# A minibinder against somatic embryogenesis receptor kinase 2-like

A phenylalanine on a short helix, surrounded by leucines and isoleucines, marks this site on somatic embryogenesis receptor kinase 2-like from the PACMAD clade. All structures and effects here are computed, and none has been checked by experiment.

Target sequence: MSGNNLQGPIPSEFGDLKNLISMDLYNNDISGHLPSTLGNLKSLRFLRIDQNRLTGPIPRELSGLPNLESVDFSSNDLCGTIPASGPFENVPLSSFSNNPRLKQGPGAYDARC

Starting binder, 87 residues: EKIKWATLKIKKKYFSKFIKVLASFVKEYGDEYPMEIYAFGPPNPEDRDFNYLKMELENFEYLKEYMKDKGITEYPDFIDDVTIEEQ

That phenylalanine is the target's F14. The binder lays its first helix over target F14 and L17, while its second strand forms backbone hydrogen bonds with target N19, I21, S22 and D24. Each mutant makes one change to the binder's running best, initially the starting design, and is compared with it.

## R48E

Binder R48, in a loop, only grazes target N5, N27 and D29. Reversing its charge leaves predicted binding unchanged. The glutamate makes no lasting contact, suggesting that this charge matters little.

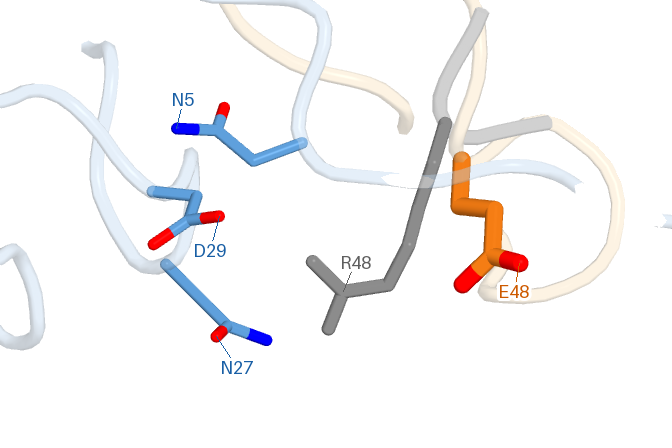
R48E near target N5, N27 and D29, with the old side chain gray, the new one orange and target residues blue. Only one of the repeated predictions is pictured each time, with dashes for its possible hydrogen bonds; the text counts only contacts that most of the models share.

## I19V

On the binder's first helix, I19 rests against target F14 and L17. With valine, computed binding goes down. V19 touches target P11 and F14 but loses L17, so isoleucine's extra carbon probably helps span the hydrophobic patch.

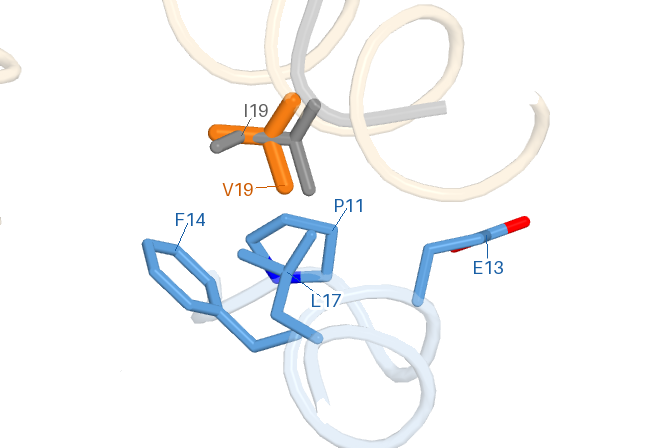
I19V with target P11, E13, F14 and L17.

## F40Q

Binder F40, on the second strand, lies against target D24. The predicted effect of glutamine is negative. Q40 merely brushes target D24 and L25; a flexible polar side chain likely covers this surface less well than a flat ring.

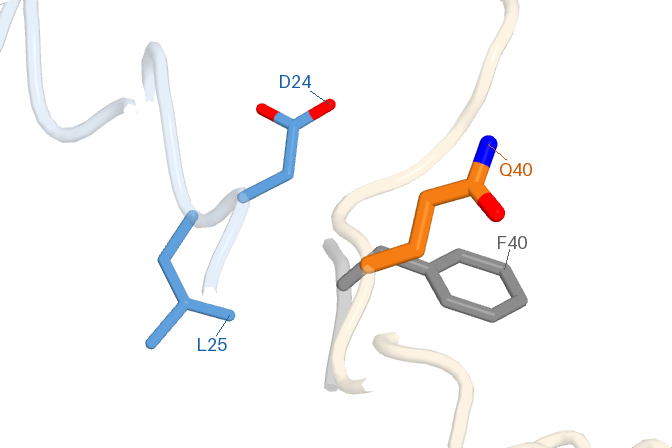
F40Q beside target D24 and L25.

## Y38F

The binder's Y38 sits on the same strand, against target I21 and S22. Removing its hydroxyl leaves predicted affinity about level. F38 keeps I21 and loses S22, so the latter contact appears dispensable.

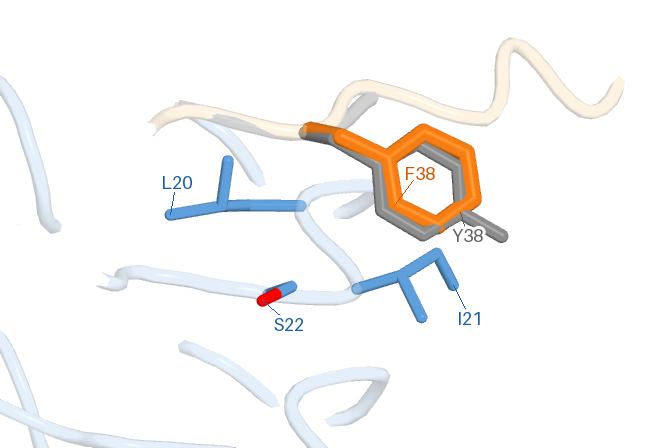
Y38F with target L20, I21 and S22.

## V26I

Farther along the first helix, binder V26 meets target L17 and K18. Isoleucine brings a predicted loss. It touches the same two residues, so the contacts do not explain the result, though the extra carbon may fit poorly.

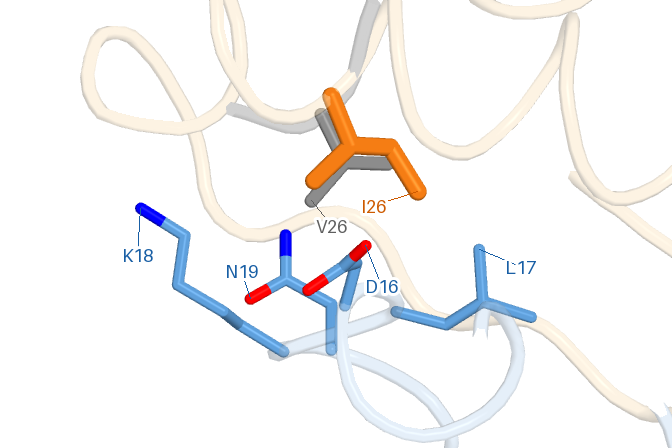
V26I with target D16, L17, K18 and N19.

## A39V

Binder A39 touches target F14 and makes backbone hydrogen bonds with S22 and D24. With valine, predicted binding is improved, and this mutant becomes the running best. V39 keeps those contacts and adds target L20 and L25. Its small branched side chain suits a strand and probably fills space that alanine leaves empty.

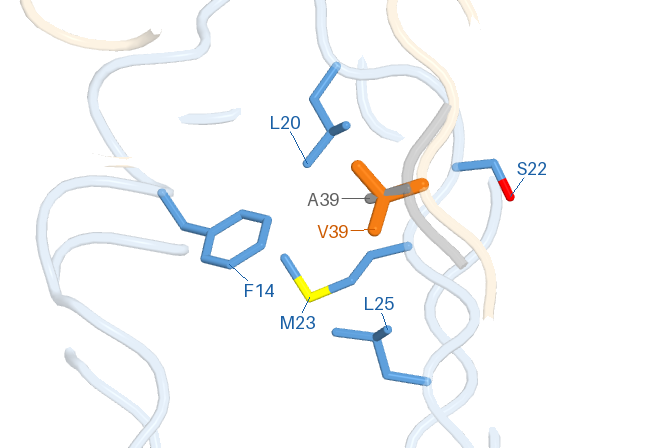
A39V among target F14, L20, S22, M23 and L25.

## E36G

In the loop before the second strand, binder E36 leans on target I21. Glycine has a neutral predicted effect. G36 only skims target N19 and I21, while binder R48 gains a backbone hydrogen bond to target N5. The glutamate's packing seems to contribute little.

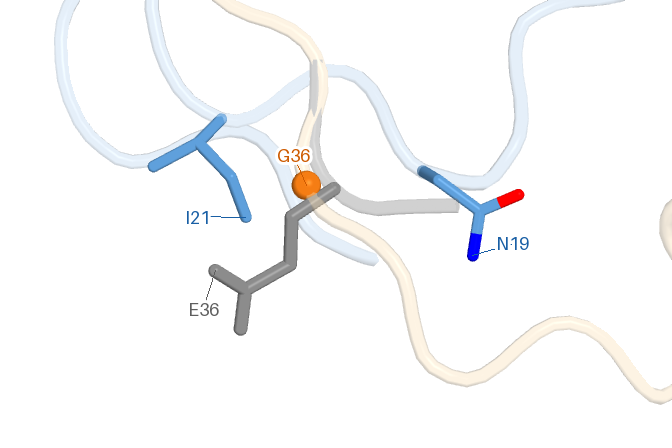
E36G near target N19 and I21.

## E36P

Proline now replaces the same glutamate beside target I21. Computed binding holds steady. P36 makes only glancing contact with target N19 and I21, and binder V26 loses target K18. This loop position apparently accepts both flexible and rigid residues.

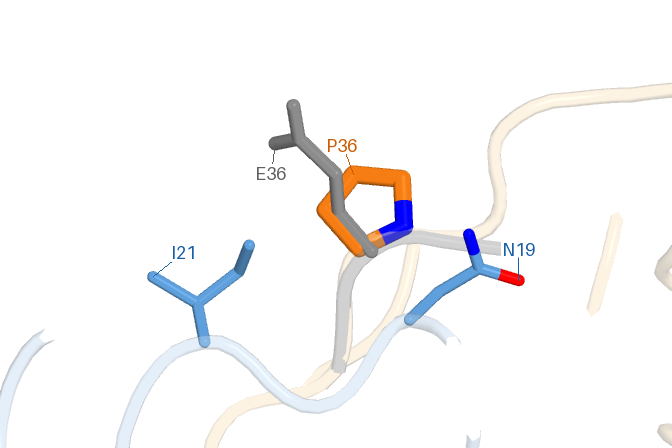
E36P near target N19 and I21.

## S16F

Binder S16, on the first helix, makes only faint contact with target P9 and P11 in the running best. Phenylalanine gives a predicted gain and is carried forward alongside V39. The ring nestles among target L6, I10, P11, F14, L25 and I30, probably burying a hydrophobic pocket that serine cannot fill.

Nearby contacts shift too. Binder K20 gains target P11 and V39 adds a backbone hydrogen bond to target S22, while binder F15, I19 and V26 lose target F14, P11 and K18, respectively.

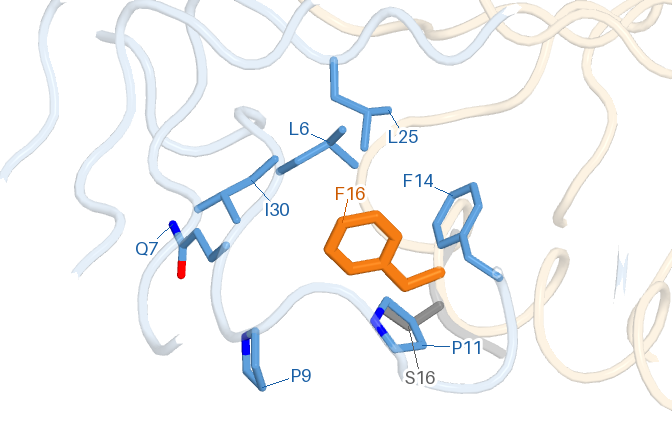
S16F among target L6, Q7, P9, P11, F14, L25 and I30.

## M35L

The binder's loop residue M35 hardly reaches target N19. Predicted affinity is much the same with leucine. L35 is equally peripheral, which likely explains the indifference.

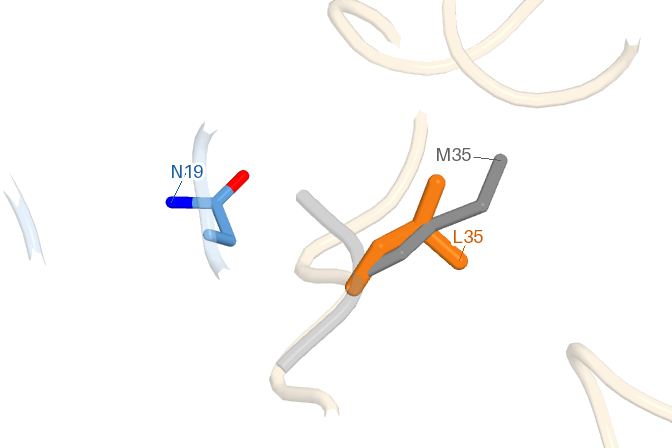
M35L beside target N19.

## K12A

Binder K12, on the first helix, lies along target N4, N5 and L6 and hydrogen bonds to N28. Trimming it to alanine leaves predicted binding unchanged. A12 retains only N5, but binder F16, R48 and N51 pick up target P9, N5 and L6, respectively, which may compensate.

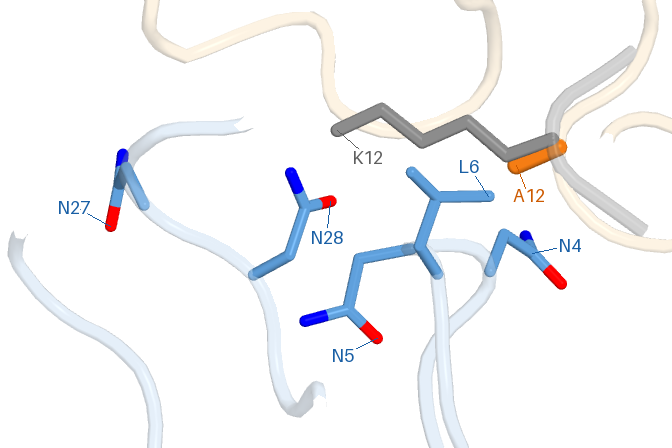
K12A with target N4, N5, L6, N27 and N28.

## L22F

Binder L22 presses on target L17 from the first helix. Phenylalanine produces neither a predicted gain nor a loss. F22 still touches only L17, so the extra bulk seems to find no new surface. Elsewhere, binder I37 gains target N19 and V39 gains target L20, while binder I19 loses target L17 and V39 loses one hydrogen bond to target S22.

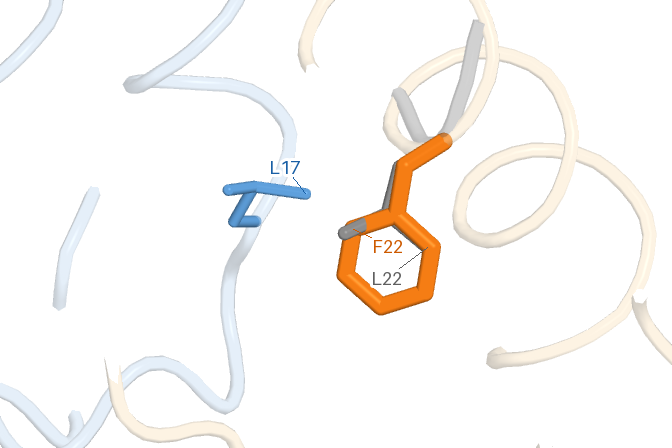
L22F against target L17.

## V39F

With F16 present, binder V39 engages the target mainly through backbone hydrogen bonds to S22 and D24. Predicted affinity is lower with phenylalanine. Yet F39 keeps those bonds and touches target F14, L17 and L20, while binder F15, A23 and M35 also gain contacts. The added contacts do not explain the loss; perhaps a space that suits valine becomes crowded with a ring, especially when F16 also meets target F14.

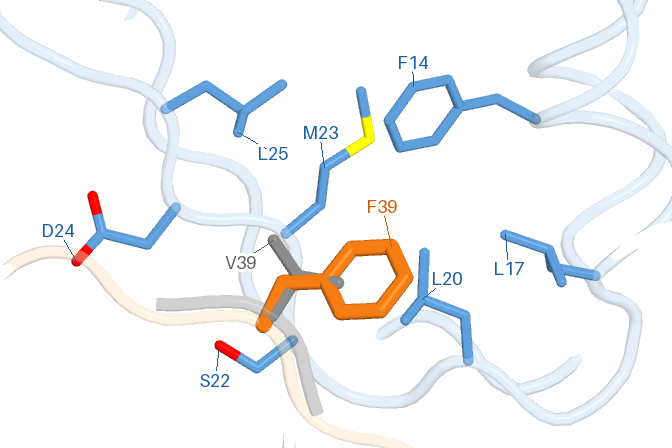
V39F among target F14, L17, L20, S22, M23, D24 and L25.

## F15L

On the first helix, binder F15 now contacts target L6. The predicted effect of leucine is negligible. L15 keeps that contact, suggesting that an aromatic ring is unnecessary. Binder K12 also settles against target N28, and binder N51 hydrogen bonds to the backbone of target D24.

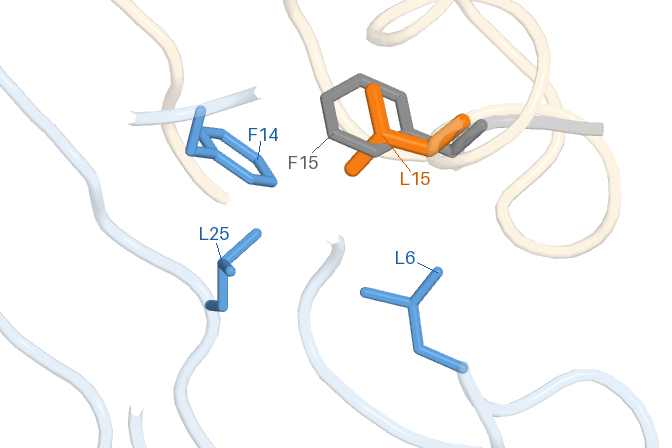
F15L with target L6, F14 and L25.

## Y38F with F16 and V39 present

Binder Y38 still touches target I21 and S22. In this background, phenylalanine leaves computed binding where it was. F38 again keeps only I21, further evidence that the hydroxyl is optional.

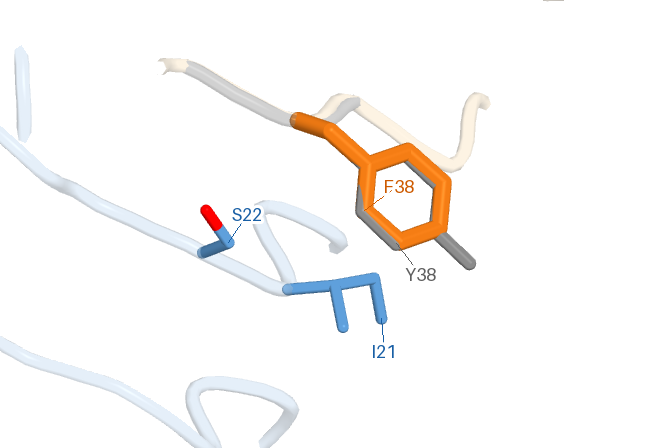
Y38F beside target I21 and S22.

## R48N

The binder's R48 now lightly brushes target N4 and N5. With asparagine, predicted binding is unchanged. N48 does hydrogen bond to target N5, but such a bond at the rim may simply replace one with water.

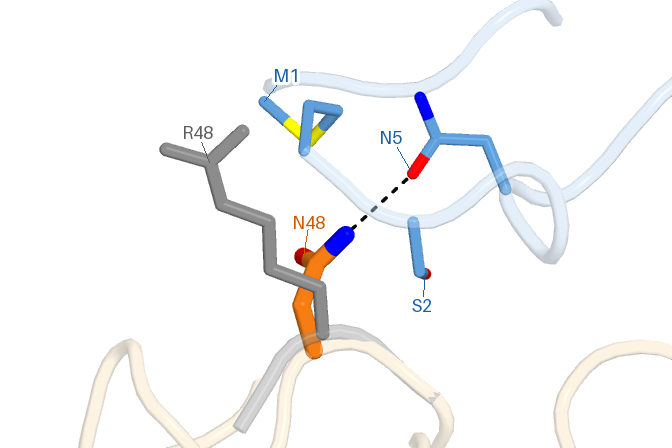
R48N near target M1, S2 and N5.

## G41S

Just past the second strand, binder G41 scarcely contacts target D24. Serine makes no clear difference to predicted affinity. S41 hydrogen bonds to D24 through both backbone and side chain, and touches target Y26. The cost of stripping water from these polar groups may cancel the benefit.

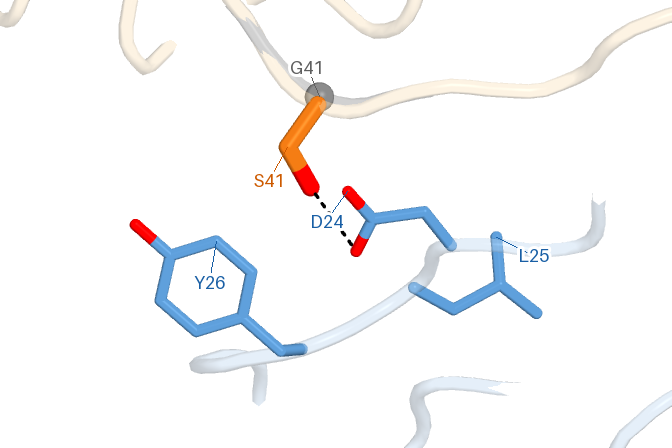
G41S with target D24, L25 and Y26.

## S16F+A39V

The best design overall carries S16F+A39V. Its predicted binding is far better than that of the starting design, and its interface is modelled with confidence.

Final sequence: EKIKWATLKIKKKYFFKFIKVLASFVKEYGDEYPMEIYVFGPPNPEDRDFNYLKMELENFEYLKEYMKDKGITEYPDFIDDVTIEEQ

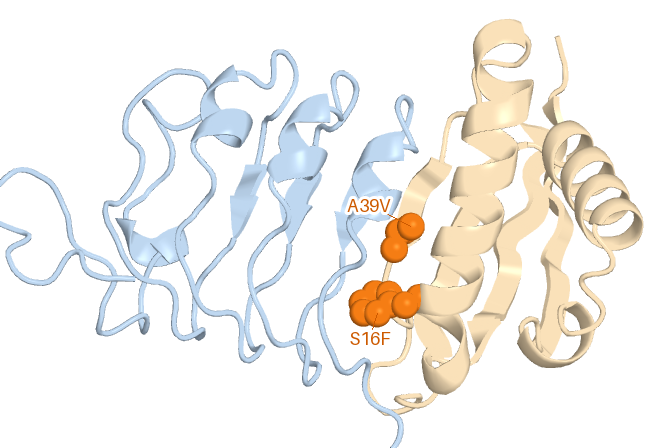
The final complex, with the target pale blue, the binder pale orange and the side chains that differ from the start shown as orange spheres.

## What this target wants from a binder

The predictions favor well-fitted hydrophobic side chains around target F14. Binder position 16 benefits from phenylalanine, which reaches the pocket formed by target L6, I10, P11, F14, L25 and I30. Position 39 favors valine, with alanine apparently too small and phenylalanine too large. Isoleucine is preferred over valine at 19, valine over isoleucine at 26, and phenylalanine over glutamine at 40.

The modelled interface also rests on backbone hydrogen bonds from binder I37 and V39 to target N19, I21, S22 and D24. A salt bridge joins binder D31 to target K18, though no mutant tests its value.

Binder positions 12, 15, 22, 35, 36, 38, 41 and 48 tolerate the changes tried, and new hydrogen bonds at 41 and 48 bring no predicted gain. The predictions argue against shortening I19, enlarging V26 or V39, and trading the F40 ring for a polar side chain.